Researcher: The target is bacterial translation initiation factor IF-1: MSKEDVIEVQGKVIEVLPYQSYRVELEKSGAQIIAYPSGKMRIKSIKIIEGDSVKVEISPYDLTKGRIVWRDKN

The starting antibody Fv, numbered sequentially along each chain, is: VH: EVQLVESGPALVKPTQTLTLTCSFSGFSLNEGMVVVSWIRQPPGKALEWLALILIVDDLEYITYSSSLKTRLTISKDTSKSQVVLTMTNMDPVDTATYYCARVDPDLETLTNFFDLWGRGTLVTVSS VL: QPVLTQPPSASGTPGQRVTISCSGSSSNIGRFTVSWYQQVPGTAPKLLIYGNSYRASGVPDRFSGSKSATSASLAISGLQSEDEADYYCAAPDRGSGPWVVFGGGTKLTVL

In silico complex, binder last:
């Protein structure tokens, strides 16, 4: 019985979408997902733009959606 | 022409281990996100989900039906474009048609569903 | 008891509209989208409806899906003899621990 099991992957933001969502291309496979900032990132008002490197948790209950939990500062 | 084909023994004795293979054609386990489930159906009964493997960025995520978790193992063989299910300690109640199916994570609709099914393989566990 | 409850059977005559229900809970249908599968006896299941109401490719528009609260419904209008099959709903479920749960299935007979 698995709750909150997630896969953590690296990706690059390739498009900023409405309602604080982002299209993210995963680093190794090139797979695309729609991702949303974690609550912690929203509280800190961390701005995410096209080209940012991000860490994404993929939801086991909806594989099309991920949660951005980290943004690399580059 | 994307296809999935199940293979394995038609007859298994009680206590033996069942090994089933899902073979893919028309797509690669190494490209994009690949999600495969095993589902079974006892004769005349409902579909029962067994296991899932997600393959992405050289990583894998695996989950099992909670009631069967201790008996199931799912794995991949990317060189053969195969996913393998092993089920230990088979019993006559495990007699079923076993399907592999692909999950399509559709970005346009933001939902998941089983878009492609194998034809199934009947496994009979003798009494 | 299946986590998702469907009537075990349904029937109609050609041209009628038939509705098949799928009752769940806040841990599945109340949180996640529903898909529907058709299974003609002796064959593998085939996707009919995904995302509550989207028809799969090649599925006639006389098939429709909907969801309200913790229940889902498959409707078949203009019933035809080839619609005689078993129908299953499915959804993710946080309560029971499996990735997806299926309904118990509904055998549709076309009279």
């Amino acid at each position: 019985m698995s709750k909150e099991d997630v896969i953590e992957v690296q990706g690059k933001v390739i498009e900023v979408l409405p309602y604080q969502s982002y299209r993210v291309e995963l680093e190794k496979s090139g797979a695309q997902i729609i991702a949303y900032p974690s609550g912690k990132m929203r509280i800190k008002s961390i701005k995410i733009i096209e080209g940012d490197s991000v860490k994404v948790e993929i939801s086991p209950y909806d594989l099309t959606k991920g949660r951005i939990v980290w943004r690399d500062k580059n | 022409e994307v296809q999935l084909v199940e293979s394995g023994p038609a007859l298994v004795k009680p206590t033996q281990t069942l090994t089933l293979t899902c073979s893919f054609s028309g797509f690669s386990l190494n490209e994009g996100m690949v999600v495969v489930s095993w589902i079974r159906q006892p004769p005349g009964k409902a579909l029962e989900w067994l296991a899932l493997i997600l393959i992405v960025d050289d990583l894998e995520y695996i989950t099992y039906s909670s009631s069967l978790k201790t008996r199931l193992t799912i794995s991949k063989d990317t060189s053969k474009s195969q996913v393998v299910l092993t089920m230990t300690n088979m019993d006559p109640v495990d007699t079923a048609t076993y399907y592999c199916a692909r999950v399509d994570p559709d970005l346009e609709t933001l939902t998941n569903f089983f878009d492609l099914w194998g034809r199934g393989t009947l496994v009979t566990v003798s009494s | 008891q299946p986590v998702l409850t469907q009537p075990p059977s349904a029937s109609g005559t050609p041209g009628q509209r038939v509705t098949i229900s799928c009752s769940g809970s806040s841990s599945n249908i109340g949180r996640f989208t529903v898909s529907w599968y058709q299974q003609v006896p002796g064959t593998a299941p085939k996707l009919l409806i995904y995302g509550n109401s989207y028809r799969a490719s090649g599925v006639p528009d006389r098939f429709s899906g909907s969801k309200s609260a913790t229940s889902a419904s498959l409707a078949i209008s203009g019933l035809q003899s080839e619609d005689e099959a078993d129908y299953y709903c499915a959804a993710p479920d946080r309560g029971s621990g499996p990735w997806v749960v299926f309904g118990g299935g509904t055998k549709l007979t076309v009279l």

Modeller: All structures and binding changes here come from computed predictions of each variant's interface, not from measurements.

Researcher: What happens with heavy-chain L59I in CDR-H2 and N112I in CDR-H3?

Modeller: The pair is predicted to bind worse. Heavy-chain Asn112 hydrogen-bonds to target Asp62 and the Leu63 backbone, which isoleucine's hydrocarbon side chain cannot do. Heavy-chain Ile59 only grazes target Ile7, where leucine rested firmly. Either loss could matter, and the starting sequence remains the working design.

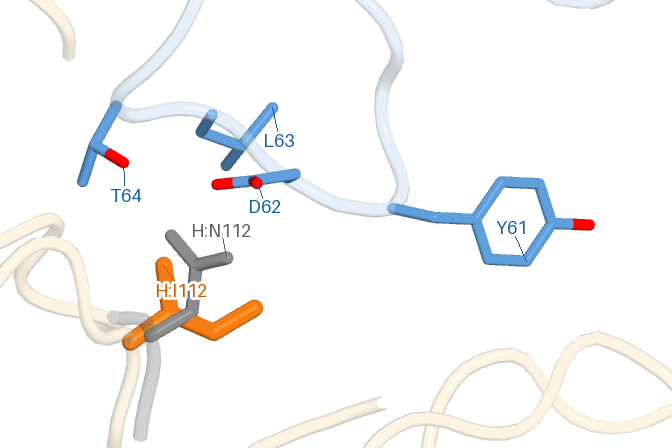
Heavy-chain N112I near target Asp62 and Leu63, with the old side chain gray, the new one orange and target residues blue. These views use one predicted model apiece and draw its polar contacts as dashes; a bond that most other predictions lack is treated as absent in the text.

Researcher: How about heavy-chain D57L and L110V with light-chain D93L?

Modeller: Predicted binding is greatly reduced, and no reliable pose emerges. In the working design, heavy-chain Asp57 hydrogen-bonds to the target's Glu27–Ser29 loop backbone and the Ser29 side chain. Leucine cannot replace those bonds, a plausible cause, though shortening heavy-chain Leu110 may also cost contact with target Ile34 and Lys65.

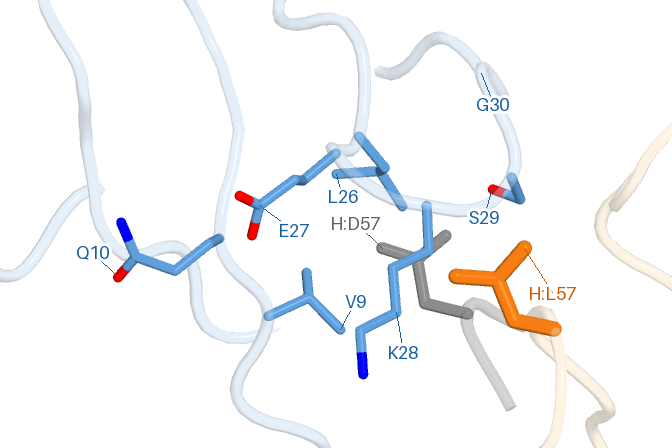
Heavy-chain D57L, overlaid on the earlier pose, beside target Glu27, Lys28 and Ser29.

Researcher: And heavy-chain T111V with F113Y, both in CDR-H3?

Modeller: They are predicted to destabilize the complex severely, leaving its arrangement uncertain. Heavy-chain Thr111 only brushes target Thr64, and Phe113 has no consistent partner on the target, so the contacts do not explain this.

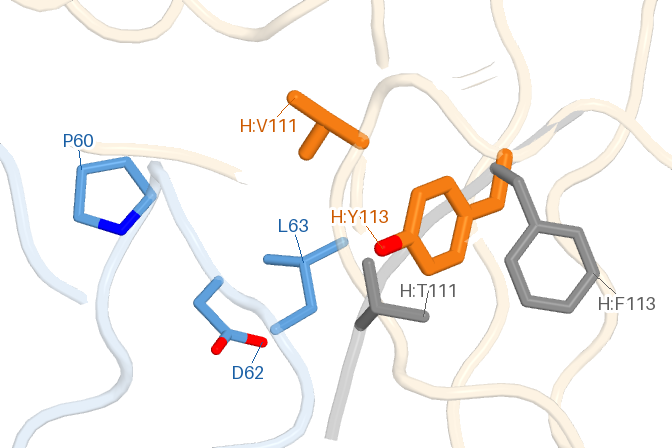
Heavy-chain T111V and F113Y, overlaid on the earlier pose, with target Pro60, Asp62 and Leu63.

Researcher: What do light-chain P92L, P98S and V100S do in CDR-L3?

Modeller: They are predicted to boost binding, and this becomes the working design. Light-chain Leu92 lies against target Tyr61, which proline hardly reached, while neither serine engages the target. Heavy-chain Met33 and Leu54 gain contact with target Leu63, although CDR-H3 loses contact with target Gln32, Ile33 and Ile34. Covering the tyrosine ring may help, as may reshaping the loop by removing two prolines, but no mutation is isolated.

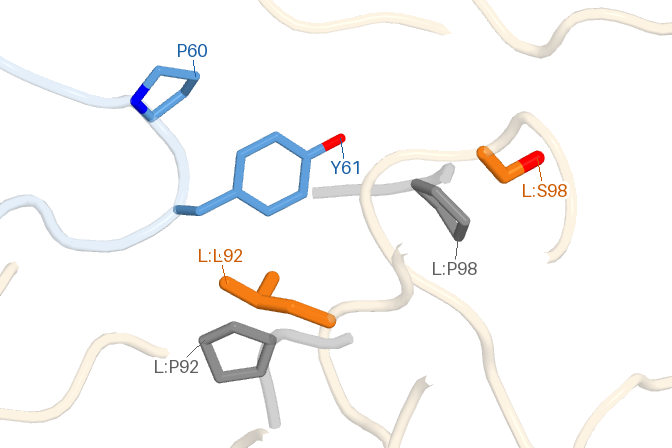
Light-chain P92L and P98S with target Pro60 and Tyr61.

Researcher: From there, what about heavy-chain L54F and E60R in CDR-H2?

Modeller: This variant is predicted to bind worse. Heavy-chain Phe54 keeps leucine's contacts with target Ile7 and Leu63 and adds Ile58, while heavy-chain Arg60 finds no steady partner. However, heavy-chain Asp57 loses its bond to the target Glu27 backbone, suggesting that the added bulk or reversed charge shifts the loop.

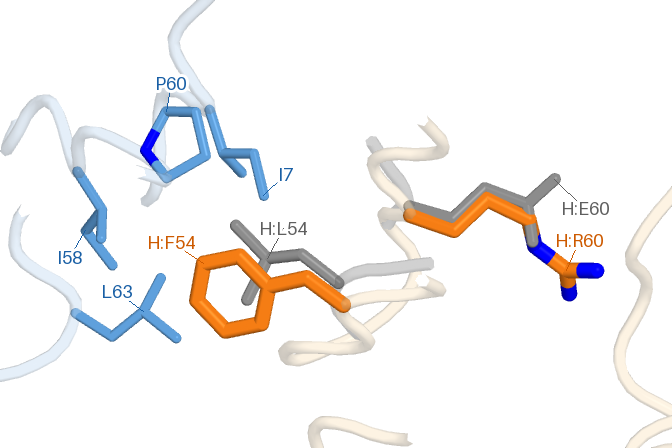
Heavy-chain L54F and E60R with target Ile7, Ile58 and Leu63.

Researcher: What follows from heavy-chain L52D and D57S plus light-chain D93N?

Modeller: Predicted binding falls sharply, with no dependable pose. Serine can hydrogen-bond, but it is shorter than aspartate and neutral, so it may hold the target's Glu27–Ser29 loop poorly. Heavy-chain L52D also puts a charge at a formerly hydrophobic position near target Pro60.

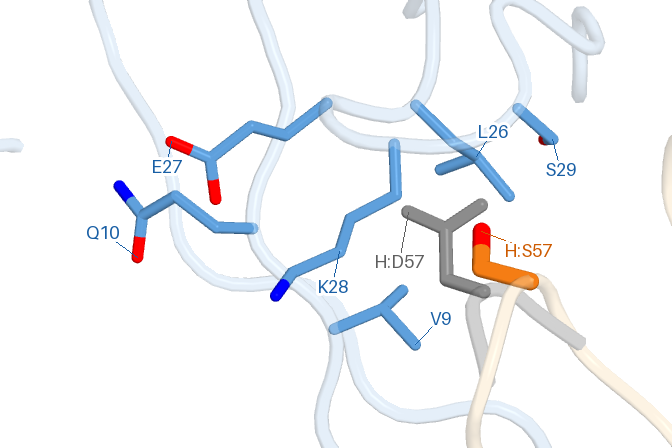
Heavy-chain D57S, overlaid on the earlier pose, near target Glu27, Lys28 and Ser29.

Researcher: And heavy-chain D57Y and L107H with light-chain R94Y?

Modeller: These are predicted to diminish binding. Heavy-chain Tyr57 leans on target Lys28 and Ser29 without aspartate's hydrogen bonds, and heavy-chain His107 has only a glancing contact with target Thr64. Light-chain Tyr94 still meets target Tyr61 but gives up arginine's salt bridge to target Asp5. Ring packing seems a poor exchange for these polar links.

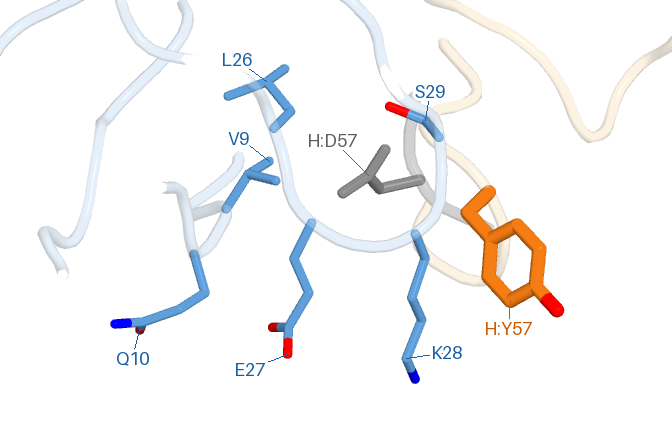
Heavy-chain D57Y beside target Lys28 and Ser29.

Researcher: What about heavy-chain E60D and N112L with light-chain L92P?

Modeller: The variant is predicted to bind far worse and cannot be placed with confidence. Restoring light-chain Pro92 presumably undoes leucine's contact with target Tyr61, while heavy-chain N112L removes a polar group beside target Leu63. Heavy-chain Glu60 is peripheral, but the three effects cannot be separated.

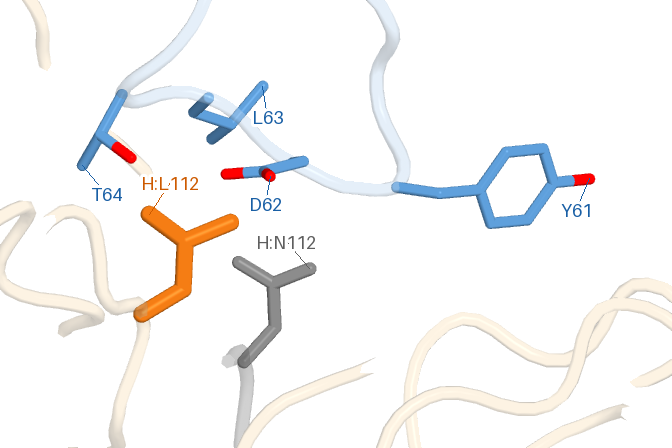
Heavy-chain N112L with target Tyr61, Asp62, Leu63 and Thr64.

Researcher: How do heavy-chain V56L, L59Y and Y61F fare in CDR-H2?

Modeller: They are predicted to destabilize the complex greatly. Heavy-chain Leu56 and Tyr59 both touch target Val9 but no longer cover Ile7. Heavy-chain Phe61 keeps the ring contacts yet lacks the hydroxyl that bonded to target Asp5. These losses apparently outweigh a new salt bridge from heavy-chain Asp58 to target Lys28.

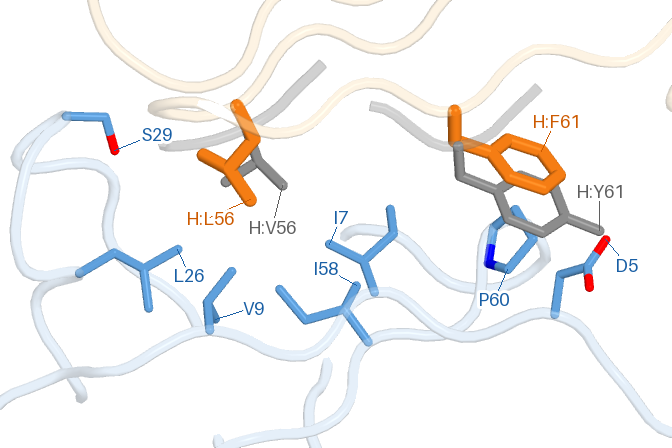
Heavy-chain Y61F and V56L with target Asp5, Ile7, Val9 and Pro60.

Researcher: What about heavy-chain N112F with light-chain W99V?

Modeller: Predicted binding is reduced. Heavy-chain Phe112 contacts target Leu63, as asparagine did. The clearer change is at light-chain Trp99, which spans target Pro60 and Tyr61 and hydrogen-bonds to the Pro60 backbone. Valine, small and without a side-chain donor, retains only the Tyr61 contact, which may explain the decline.

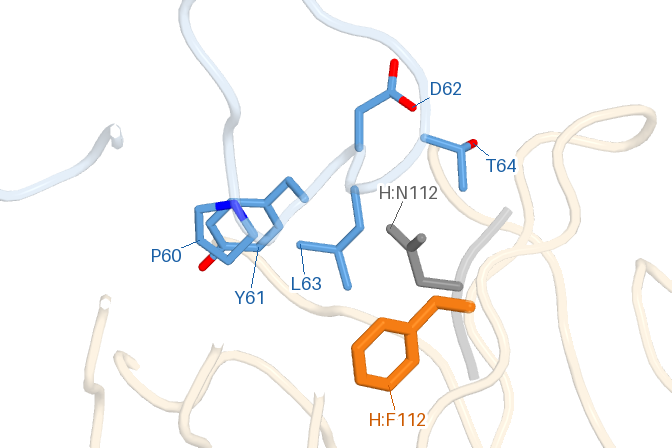
Heavy-chain N112F near target Asp62, Leu63 and Thr64.

Researcher: And heavy-chain P105W and D106T in CDR-H3, with light-chain F32W in CDR-L1?

Modeller: Predicted binding is essentially unchanged, so the working design stays. Both tryptophans preserve the earlier packing and add hydrogen bonds to the target backbone, heavy-chain Trp105 at Leu63 and light-chain Trp32 at Tyr61. Heavy-chain Thr106 remains marginal. Lost CDR-H2 contacts with target Ile7 and Ile58 may cancel the gains.

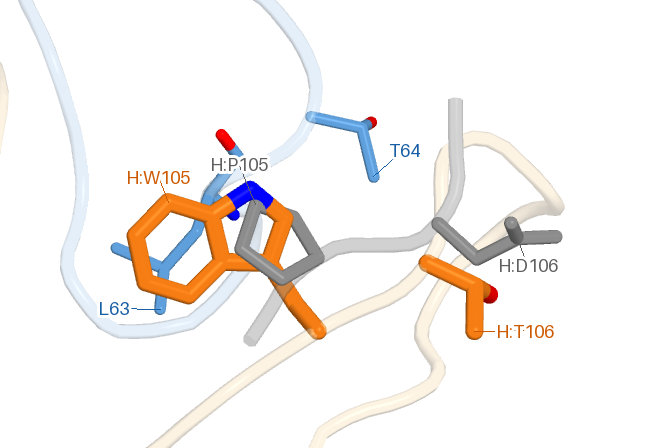
Heavy-chain P105W and D106T beside target Leu63 and Thr64.

Researcher: What is the effect of heavy-chain Y61A and L110I?

Modeller: They are predicted to diminish binding. Heavy-chain Tyr61 lies across target Asp5, Ile7 and Pro60 and hydrogen-bonds to Asp5, whereas alanine touches just Val6 and Pro60. Heavy-chain residue 110 only skims target Thr64 either way, so losing the tyrosine is the likelier cause.

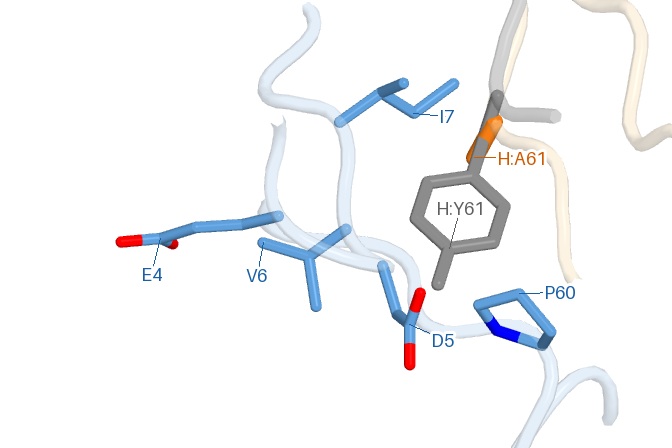
Heavy-chain Y61A with target Asp5, Val6, Ile7 and Pro60.

Researcher: How about heavy-chain L52E, D57E and L59I?

Modeller: This combination is predicted to bind much worse, without a trustworthy pose. Heavy-chain Glu57 preserves the charge, but its extra methylene may misalign the carboxylate with the target loop. The new acid near target Pro60 and the altered branching beside target Ile7 could also contribute.

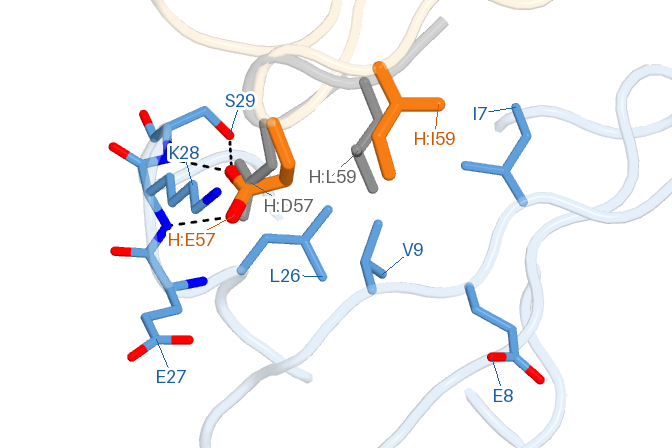
Heavy-chain D57E and L59I with target Ile7, Glu27, Lys28 and Ser29.

Researcher: And heavy-chain V56Y and D57W with light-chain R94I?

Modeller: Predicted binding drops steeply, and the new contacts are uncertain. Two large rings may crowd the space where heavy-chain Val56 meets target Ile7, Val9 and Ile58 and heavy-chain Asp57 grips the neighboring loop. Light-chain Ile94 also cannot form a salt bridge with target Asp5.

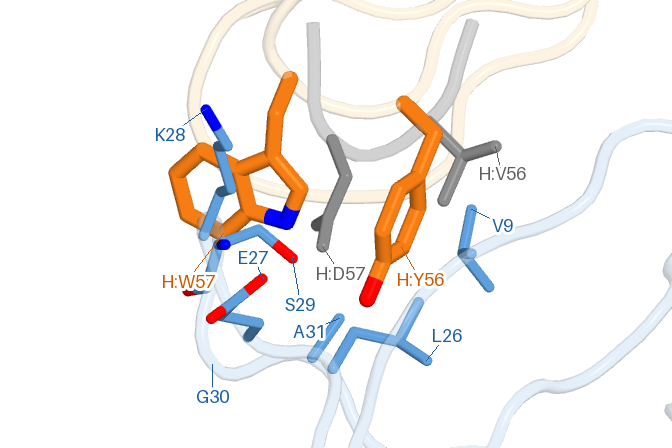
Heavy-chain D57W and V56Y, overlaid on the earlier pose, near target Val9, Lys28 and Ser29.

Researcher: What do heavy-chain D104F and F113Y do in CDR-H3?

Modeller: They are predicted to stabilize the complex, and both enter the working design. Neither position steadily contacts the target before or after, so the effect is probably indirect, perhaps through loop shape. Heavy-chain Gly32 gains a backbone hydrogen bond with target Ser29, heavy-chain Asp58 pairs with target Lys28, and heavy-chain Leu107 regains target Gln32, while heavy-chain Val56 loosens its hold. F113Y also appeared in the unfavorable variant with T111V, so its own contribution is unclear.

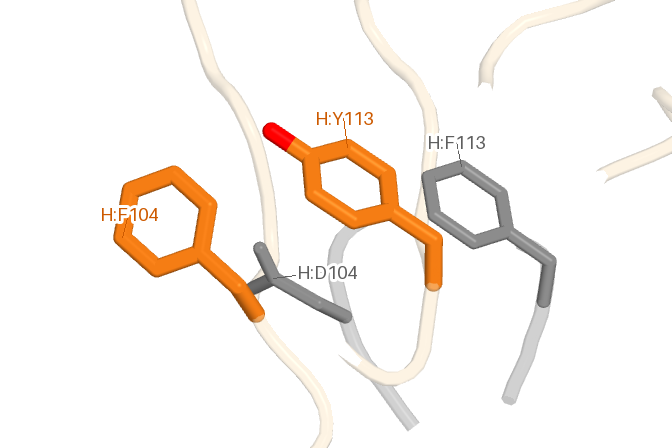
Heavy-chain D104F and F113Y, with no target residue close enough to draw.

Researcher: On that background, what about heavy-chain N30D and V56F with light-chain D93N?

Modeller: Predicted binding is reduced. Heavy-chain Phe56 presses against target Ile7, Val9, Leu26 and Ile58, where valine made little contact, but heavy-chain Leu54 and Leu59 both lose target Ile7. The ring may be displacing its neighbors. The other two mutated positions scarcely engage the target, though both change charge.

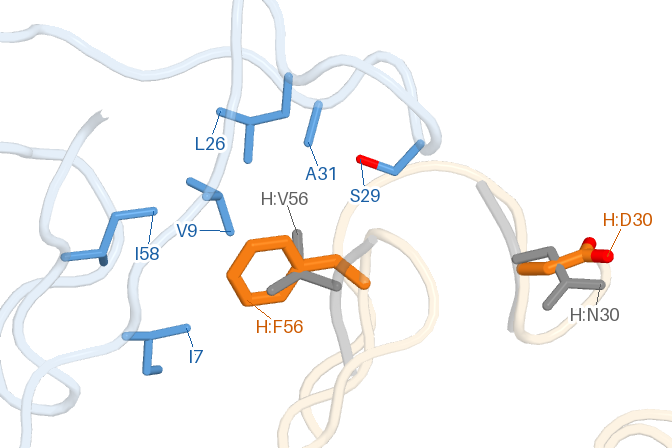
Heavy-chain V56F and N30D with target Ile7, Val9, Leu26 and Ile58.

Researcher: How do heavy-chain V35I, L54R and L110V fare?

Modeller: They are predicted to diminish binding greatly, and no clear pose results. Heavy-chain Leu54 sits against target Ile7 and Leu63, a hydrophobic setting that probably suits arginine poorly. The other mutations could disturb packing against target Leu63, Ile34 and Lys65.

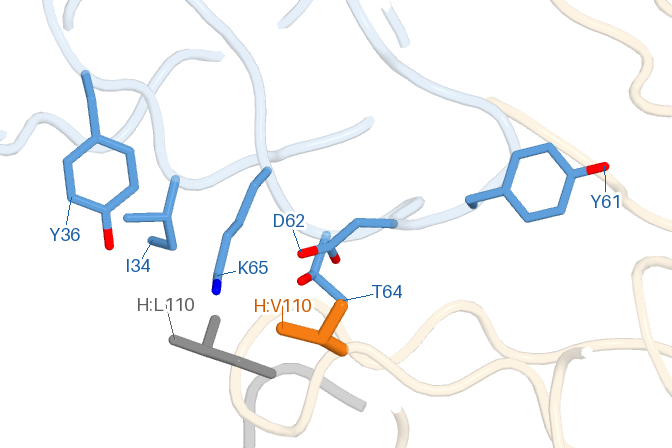
Heavy-chain L110V, overlaid on the earlier pose, near target Ile34 and Lys65.

Researcher: And heavy-chain D57R with L59R?

Modeller: The pair is predicted to bind far worse, with its placement unresolved. Heavy-chain Arg57 cannot accept hydrogen bonds as aspartate does and would bring positive charge toward target Lys28. Heavy-chain Arg59 would put another charge where leucine covers target Ile7. Both plausibly hurt.

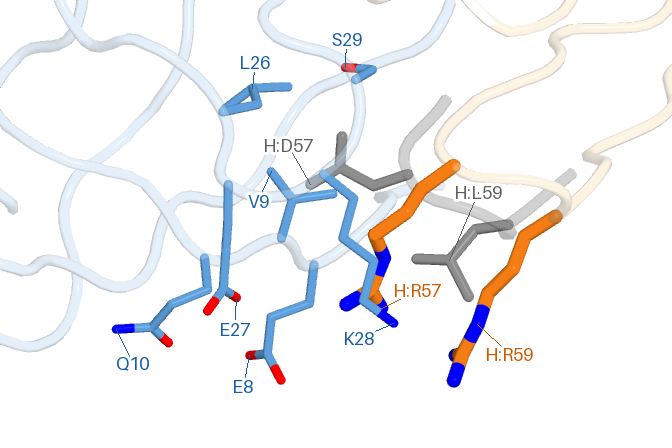
Heavy-chain D57R and L59R, overlaid on the earlier pose, with target Val9, Glu27, Lys28 and Ser29.

Researcher: Which design comes out best overall?

Modeller: The one carrying light-chain P92L, P98S and V100S with heavy-chain D104F and F113Y. It is predicted to bind far better than the start, with a confidently modelled interface. Its sequence is: VH: EVQLVESGPALVKPTQTLTLTCSFSGFSLNEGMVVVSWIRQPPGKALEWLALILIVDDLEYITYSSSLKTRLTISKDTSKSQVVLTMTNMDPVDTATYYCARVFPDLETLTNYFDLWGRGTLVTVSS VL: QPVLTQPPSASGTPGQRVTISCSGSSSNIGRFTVSWYQQVPGTAPKLLIYGNSYRASGVPDRFSGSKSATSASLAISGLQSEDEADYYCAALDRGSGSWSVFGGGTKLTVL

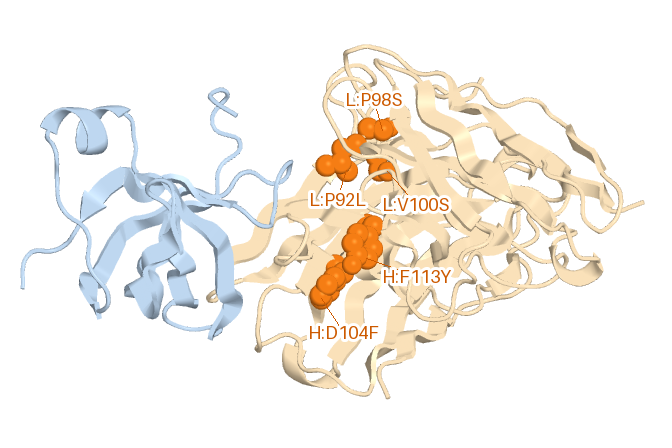
The final complex, with the target pale blue, the binder pale orange and side chains that differ from the start as orange spheres.

Researcher: What does this target want from a binder?

Modeller: The predictions favor hydrophobic cover for target Ile7 and Leu63, supplied by heavy-chain Met33, Val35, Leu54, Leu59, Tyr61 and Pro105. They also favor surrounding target Tyr61 with large side chains: light-chain Phe32, Leu92, Arg94 and Trp99. Hydrogen bonds to the target backbone complete the fit, from heavy-chain Asp57 to the Glu27–Ser29 loop, heavy-chain Asn112 to Leu63, and light-chain Trp99 to Pro60. Every variant replacing one of those three is predicted to bind worse, though always with other mutations present.

The predictions argue against new charges at heavy-chain Leu52, Leu54 or Leu59, extra bulk at heavy-chain positions 54 and 56, and trimming heavy-chain Tyr61. The predicted gains come from grouped CDR-L3 and CDR-H3 mutations, mostly outside direct contact, that leave these anchoring side chains in place.